# Mutational analysis of a nanobody against a Paenibacillus SPASM domain protein

Target, a 4Fe4S-binding SPASM domain-containing protein from Paenibacillus: MREVRHINLSDPDGQVYCCLRNRVVKLDDEQKQAFCSGCRMYAGEASGKGVECVWEDLRPVSDPHVVRDPYAELTSNQKRQIWPTDHLSTCMVFGG

Starting nanobody (VHH): QVQLVESGGGLVQAGGSLRLSCAASGFTVRKNDMHWYRQAPGKEREWVAAITSYSGRRHYADSVKGRFTISRDNAKNTVYLQMNSLKPEDTAVYYCNVERKESYYEFVDYWGQGTQVTVSA

Predicted complex (target, then binder):
């Protein structure tokens, strides 16, 4: 098992990559309350600069893996080489 | 009621161009992050492009960067995807998407019905 600490830094629009939702999201209070607070992958606030998440990443990335461009990270993950395990919060509702 | 209607798809030869439109109703395009996705037969839906709420920053998947341009017309409440230098691997159904925050910590994805783009060799 290769768990990697992902340091997901906010971009200029306040956005981060969210592995749980597999999308770029604004890291606002609603995202934190609805998803991050109940997510087993959540591991920290990146010193107020984003969110830290630990999950099994099979890509050849460093540990920690620093994500400065959330859309580049999204693109790298949508090729289906890396798939997060089920870490759903019981308080979350997903559309779609 | 939120609705997204895509149009502008069709059959085109490789190297050609198409412009897709996504007419939105029930919400304001400028106030929301808007996305294009696509799905080829036998593959999972993949993200293609985004335009962010208010700032209008534009983002693209590596496979389309430099060839596709996302834009919006706030007066028409419509998002566009200009596709140039089309390749057979761009063949897919193209979907417009918005995620909206609903009551009770509910986040809902809205999708259009999609528009088929077919690029022949």
């Amino acid at each position: 098992m290769r768990e990697v600490r992902h340091i997901n830094l906010s971009d200029p629009d306040g956005q981060v990559y969210c592995c749980l939702r597999n999308r770029v999201v604004k890291l606002d209070d609603e995202q934190k309350q609805a998803f991050c607070s109940g997510c087993r992958m959540y591991a920290g606030e990146a010193s107020g600069k984003g969110v830290e998440c630990v999950w099994e990443d099979l890509r050849p990335v460093s540990d920690p893996h620093v994500v400065r461009d959330p859309y580049a990270e999204l693109t790298s993950n949508q090729k289906r080489q890396i798939w997060p395990t089920d870490h759903l919060s019981t308080c979350m509702v997903f559309g779609g | 009621q939120v609705q997204l209607v895509e149009s502008g798809g069709g059959l085109v030869q490789a190297g050609g161009s198409l412009r897709l439109s996504c007419a939105a109703s029930g919400f304001t395009v400028r106030k929301n992050d808007m996305h294009w996705y696509r799905q080829a037969p036998g593959k999972e839906r993949e993200w293609v492009a985004a335009i962010t709420s208010y700032s209008g920053r534009r983002h693209y998947a590596d496979s389309v960067k430099g060839r596709f341009t996302i834009s919006r017309d706030n007066a028409k409440n419509t998002v566009y995807l200009q596709m140039n230098s089309l390749k057979p691997e761009d063949t897919a159904v193209y979907y417009c998407n918005v995620e909206r925050k609903e009551s009770y910590y509910e986040f809902v994805d809205y999708w259009g019905q999609g528009t088929q783009v077919t690029v022949s060799a």

The target site centred on strand residues Arg23 and Lys26, together with Arg21 and the loop residue Asp13. It also included an acidic stretch, Asp28 to Glu30, leading into helical Gln33, Ala34 and Phe35, and a helix bearing Tyr71 and Leu74. Numbering is sequential along each chain and follows no antibody scheme.

All structures and mutational effects were computed, not measured. Each mutant was made from, and compared with, the current lead, which was initially the starting nanobody.

## 1. H59Y

As a variant of the current lead, H59Y was predicted to be a weaker binder. Binder His59, in CDR2, had rested against target Tyr71. Tyrosine offered a larger aromatic ring that may have fitted poorly, but the mutant could not be placed reliably on the target.

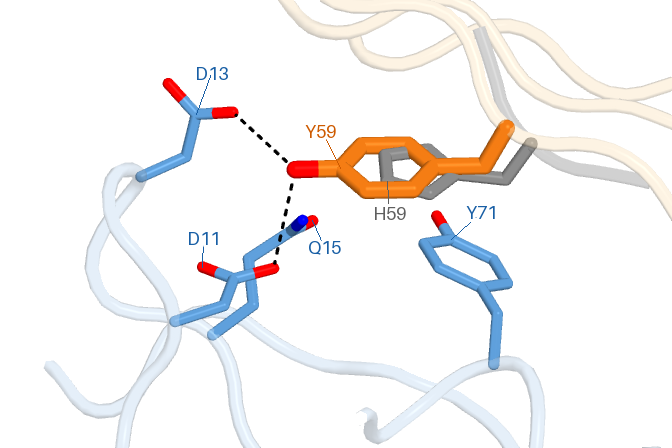
H59Y near target Asp13, Gln15 and Tyr71, with the old side chain in gray, the new one in orange and target residues in blue. In every panel, a dashed line is a polar contact in that particular model; some don't hold up in repeat predictions, and the text doesn't count them.

## 2. T52Y

The predicted effect of T52Y on binding was strongly unfavorable. Binder Thr52 had lain against target Asp13, which its CDR2 neighbours Ser55 and Arg57 also engaged. A bulky ring may have crowded this polar cluster, although the mutant's binding geometry was uncertain.

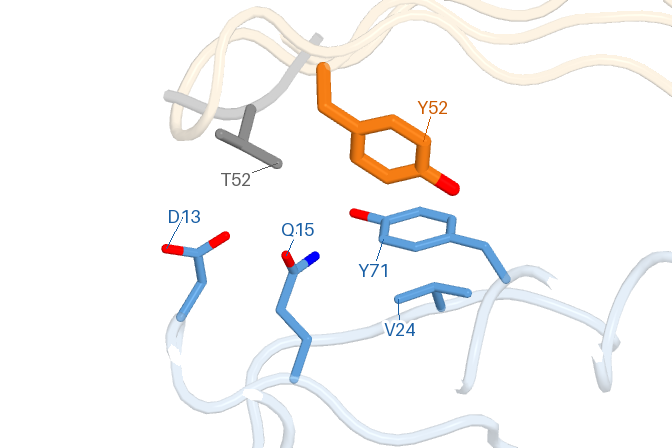
T52Y with target Asp13, Gln15, Val24 and Tyr71.

## 3. S53R/V108A

The S53R/V108A mutant, modelled in complex with the target, was seemingly a much weaker binder. CDR2 Ser53 had hydrogen-bonded to target Lys26, whereas CDR3 Val108 had made no consistent contact. Arginine might be repelled by that lysine, but no dependable complex emerged and neither mutation was tested alone.

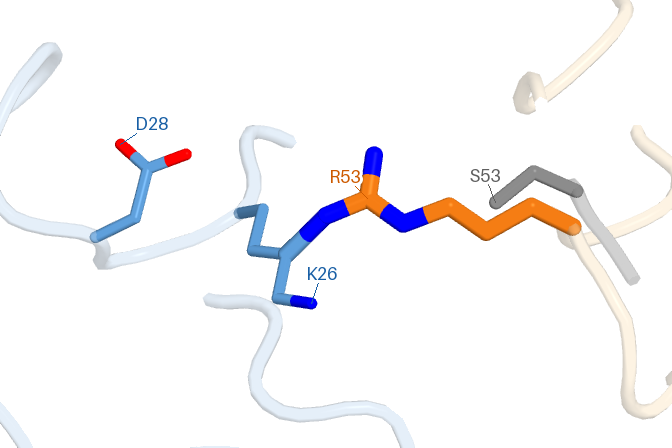
S53R with target Lys26 and Asp28.

## 4. D33E

After D33E, the predicted affinity for the target was lower. Binder Asp33, in CDR1, had formed a salt bridge with target Lys26. Glutamate kept the charge but added a methylene group, suggesting that reach mattered. Its own contacts could not be assigned with confidence.

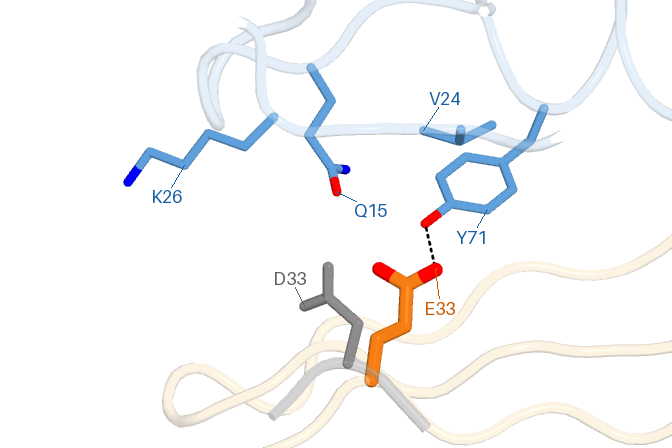
D33E with target Gln15, Val24, Lys26 and Tyr71.

## 5. H59E

H59E was expected to bind more weakly than the current lead. It exchanged the CDR2 imidazole that had touched target Tyr71 for a flexible, charged side chain, probably a poorer partner for an aromatic surface. The modelled complex was too uncertain to confirm this.

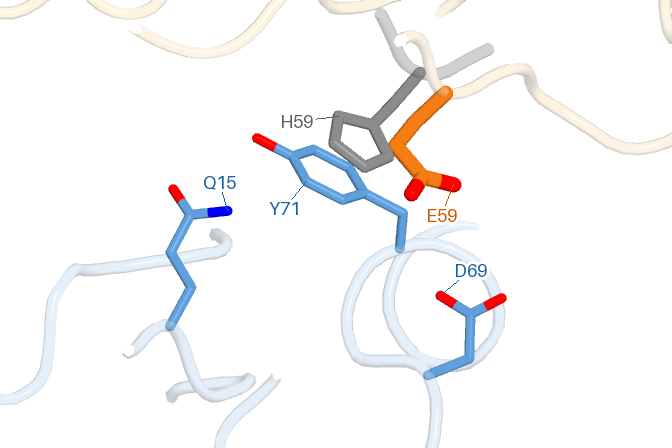
H59E with target Gln15, Asp69 and Tyr71.

## 6. F107Y

The computed effect of F107Y on binding was unfavorable. CDR3 Phe107 had nestled against target Glu30, Ala34 and Phe35. Tyrosine added a hydrogen bond to Glu30 and a backbone hydrogen bond with target Gly95, but no longer touched Ala34, and binder Lys101 lost its salt bridge to target Asp28. The new bonds apparently did not repay these losses.

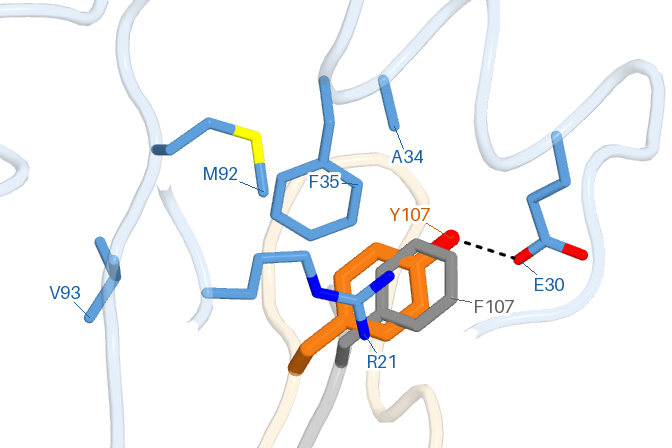
F107Y with target Arg21, Glu30, Ala34 and Phe35.

## 7. S55P

Modelled with the target, S55P appeared to be a weaker binder. CDR2 Ser55 had hydrogen-bonded to target Asp13, whereas proline, which cannot donate such a bond, made no lasting contact. The salt bridge from binder Lys101 to target Asp28 also disappeared, and either loss may have contributed.

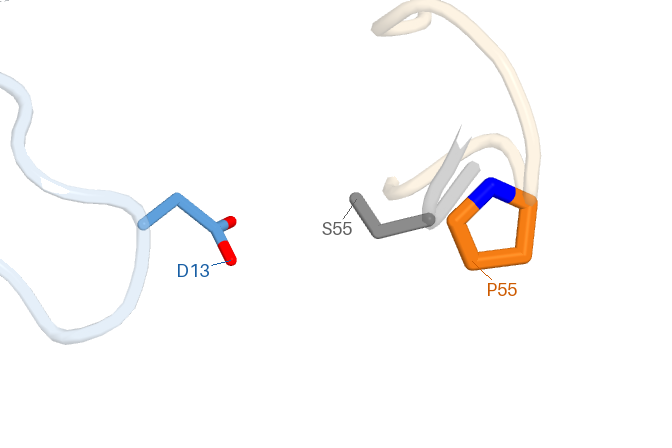
S55P with target Asp13.

## 8. E99L

After E99L, the computed affinity was much lower. Binder Glu99, in CDR3, had formed salt bridges with both Arg21 and Arg23 of the target. Leucine could balance neither positive charge, a likely reason for the decline, and no reliable binding mode was found.

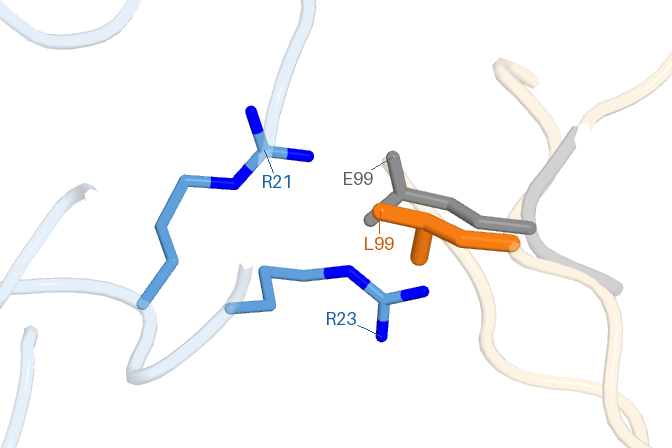
E99L with target Arg21 and Arg23.

## 9. E99V

Relative to the current lead, E99V was predicted to be a far weaker binder. Valine likewise removed the carboxylate facing target Arg21 and Arg23 and left the complex poorly defined. Similar results with two differently sized hydrophobic residues pointed to the missing charge.

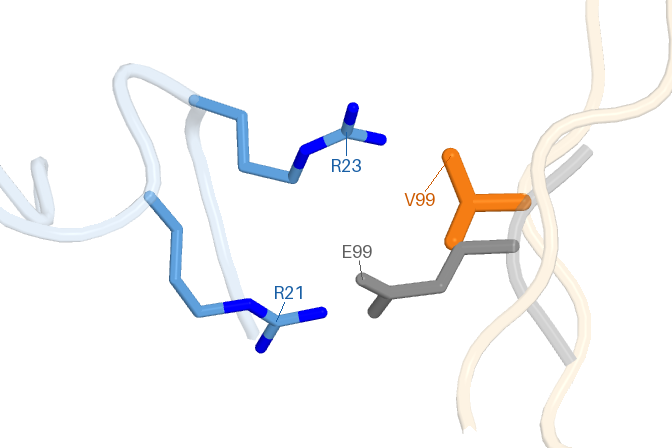
E99V with target Arg21 and Arg23.

## 10. T52F

The modelled effect of T52F on binding was strongly unfavorable. Phenylalanine replaced the small CDR2 threonine beside target Asp13, and its contacts could not be established. Because tyrosine had behaved similarly, ring bulk or loss of the threonine hydroxyl was the likely problem.

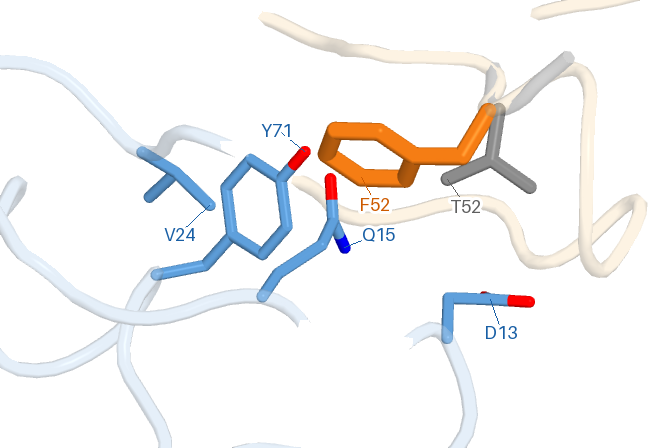
T52F, overlaid on the earlier design's pose, with target Asp13, Gln15, Val24 and Tyr71.

## 11. H59V

The H59V mutant was seemingly a much weaker binder when modelled with the target. Short, branched valine may have been unable to reach target Tyr71 as histidine had, though its placement was uncertain. It was the most damaging of the three replacements for binder His59.

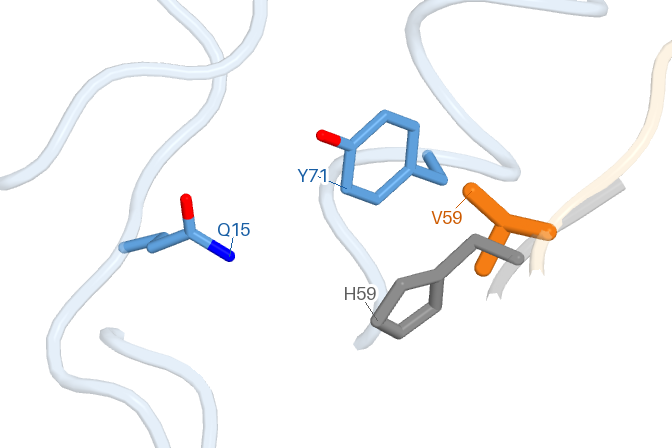
H59V with target Gln15 and Tyr71.

## 12. S103H/D109L

After S103H/D109L, the predicted affinity was higher. In CDR3, Asp109 had formed a salt bridge with target Arg23. Leu109 instead lay against that arginine, which gained hydrogen bonds from binder His35, Tyr37 and Asn97. With binder Glu99 already supplying a countercharge, enclosing the arginine may have been worth more than a second acid.

Binder position 103 made no consistent contact before or after, so the contacts pointed toward D109L, but the mutations were not separated. Both were carried into the new lead.

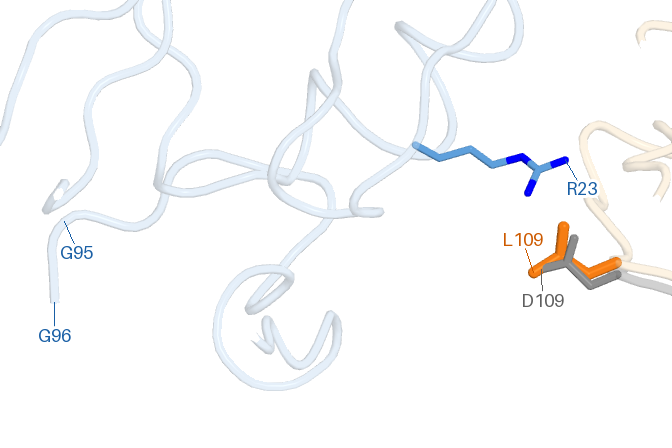
D109L with target Arg23, Gly95 and Gly96.

## 13. F107L

As a variant of the current lead, F107L was predicted to be a stronger binder. CDR3 Leu107 kept contact with target Glu30 and Phe35 but not Ala34. Nearby, binder Tyr105 gained contact with target Asp29 and lost its hydrogen bond to target Gln33. The smaller nonpolar side chain may have let the loop settle more comfortably, consistent with the earlier cost of tyrosine. F107L was retained.

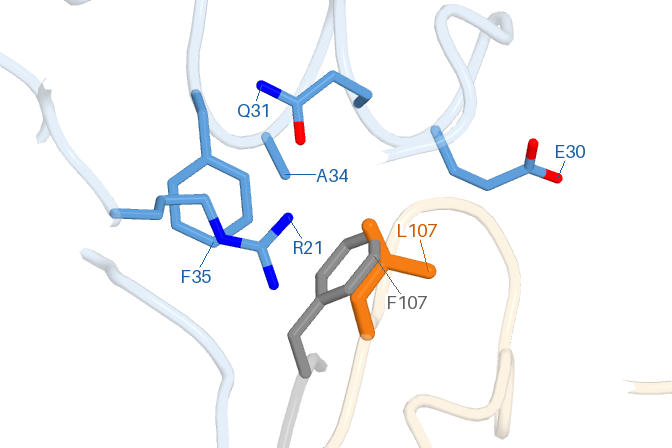
F107L with target Glu30, Gln31, Ala34 and Phe35.

## 14. K101L/Y105G

The predicted effect of K101L/Y105G on binding was unfavorable. In CDR3, Leu101 still touched target Glu30 but could not reproduce the lysine's salt bridge. Binder Tyr105 had covered target Asp29, Glu30 and Gln33, whereas glycine only grazed Glu30. Charge pairing and packing were lost together, so their shares remained unknown.

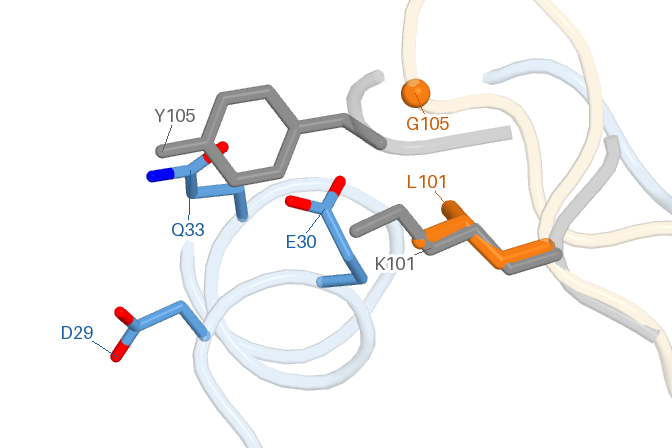
K101L/Y105G with target Asp29, Glu30 and Gln33.

## 15. D33F/E106L

In the modelled complex, D33F/E106L appeared to be a much weaker binder. CDR1 position 33 traded its salt bridge with target Lys26 for packing against target Asp13 and Gln15, and binder Ser55 lost its hydrogen bond to Asp13. CDR3 position 106 merely brushed the target, at Phe94 before and Val93 after, while binder Trp111 gained contact with target Gly96. The polar losses offered the likeliest explanation, although neither mutation was isolated.

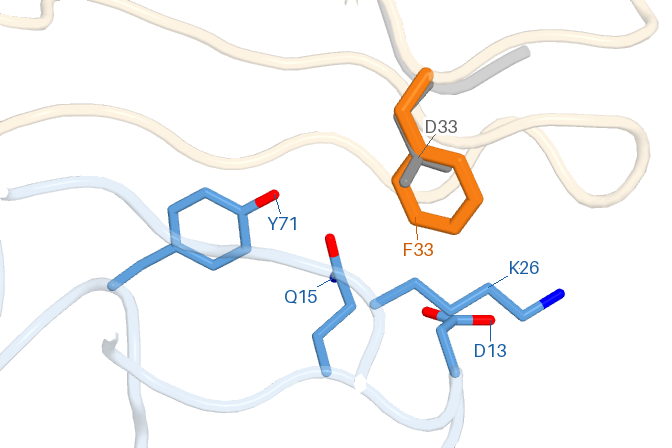
D33F with target Asp13, Gln15, Lys26 and Tyr71.

## 16. D33E

After D33E, this time on the lead carrying S103H/F107L/D109L, the expected affinity was much lower. Binder Glu33 hydrogen-bonded to target Tyr71 instead of pairing with Lys26, and binder Thr52 and Ser55 lost their contacts with target Asp13. Binder Glu106 gained contact with target Val93. The longer acid thus seemed to disturb CDR2 as well as forfeit the salt bridge.

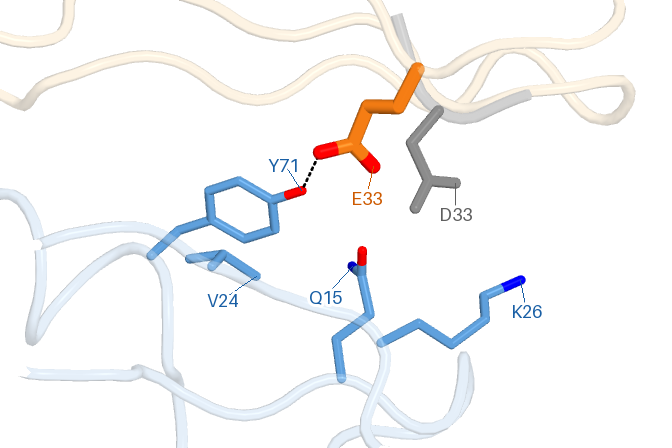
D33E with target Gln15, Val24, Lys26 and Tyr71.

## 17. Y105P

Y105P was predicted to bind more strongly than the current lead. CDR3 Tyr105 had touched target Asp29, Glu30 and Gln33, and proline kept only Gln33. However, binder Tyr104 took over Asp29 and Glu30, and binder Lys101 regained its salt bridge with target Asp28. Proline restricts the backbone, unlike the glycine tried earlier, and may have held these neighbours in position. The mutant became the current lead.

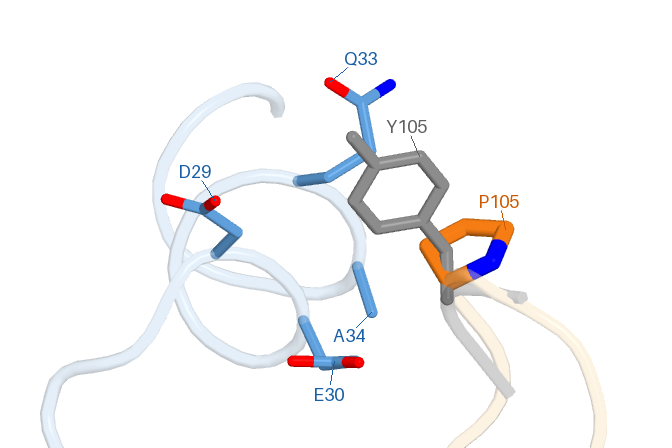
Y105P with target Asp29, Glu30, Gln33 and Ala34.

## 18. D33Q/N97W

The computed effect of D33Q/N97W on binding was strongly unfavorable. Glutamine removed the CDR1 charge that had paired with target Lys26, and bulky tryptophan replaced the CDR3 asparagine that had hydrogen-bonded to target Arg23. Either could have been responsible, and the mutant gave no trustworthy arrangement on the target.

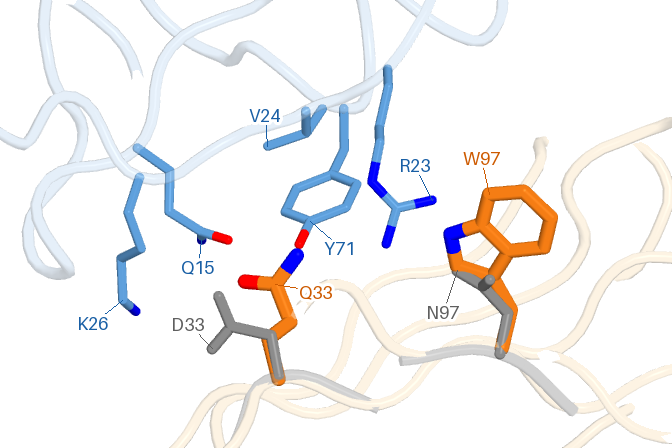
D33Q/N97W, overlaid on the earlier design's pose, with target Gln15, Arg23, Lys26 and Tyr71.

## 19. Y104R

The Y104R mutant, modelled with the target, was seemingly a weaker binder. CDR3 Tyr104 had lain across target Asp29, Glu30 and Gln33, whereas arginine found no stable partner. Despite the acidity of this patch, a flexible positive side chain apparently could not substitute for the ring's packing.

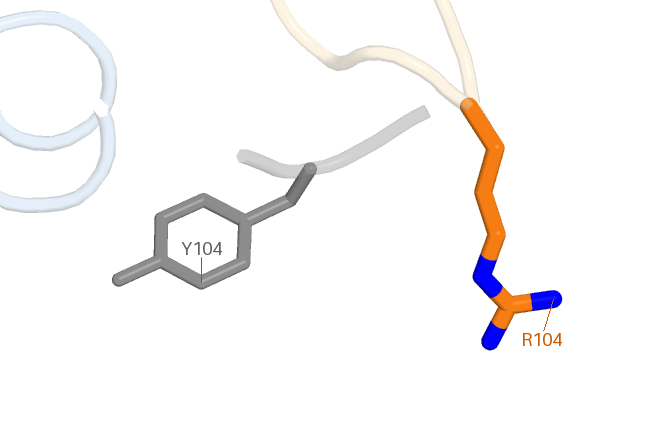
Y104R, with the previous binder overlaid on the new pose.

## The resulting design and what the target favors

The best design carried S103H/Y105P/F107L/D109L: QVQLVESGGGLVQAGGSLRLSCAASGFTVRKNDMHWYRQAPGKEREWVAAITSYSGRRHYADSVKGRFTISRDNAKNTVYLQMNSLKPEDTAVYYCNVERKEHYPELVLYWGQGTQVTVSA

It was predicted to bind far better than the starting nanobody, and its interface was modelled with confidence. All four retained mutations lay in CDR3.

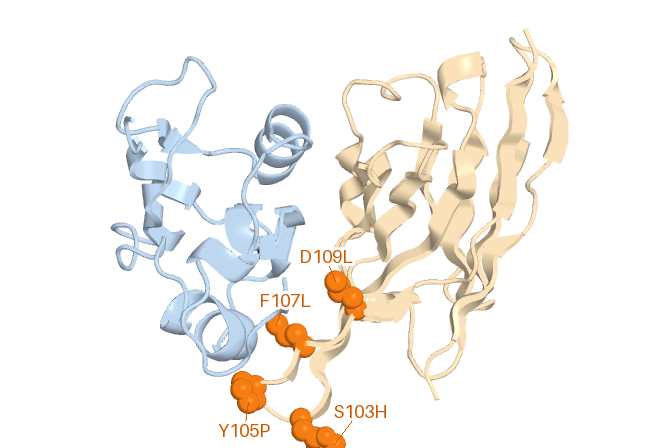
The whole final complex, with the target in pale blue, the binder in pale orange and side chains that differ from the start as orange spheres.

The predictions favored precisely placed acids opposite the target's basic residues: binder Asp33 for Lys26, and binder Glu99 for Arg21 and Arg23. Target Arg23 was further enclosed by binder Tyr37, Asn97 and nonpolar Leu109. In CDR2, they favored small hydroxyl side chains, with Thr52 and Ser55 joining Arg57 at target Asp13, and Ser53 bonding to target Lys26. Binder His59 was preferred against target Tyr71, which binder Trp47 and Ala50, both untested, also touched.

Along target Asp28 to Phe35, the favored CDR3 combined a positive Lys101, an aromatic Tyr104, a rigid Pro105 and a compact, nonpolar Leu107. The predictions argued against lengthening binder Asp33, neutralizing Glu99, or placing aromatic rings at binder position 52, proline at 55, arginine at 104 or tyrosine at 107. Uncharged residues at 33 and 101, arginine at 53, tryptophan at 97 and glycine at 105 were also disfavored, though only as parts of double mutants.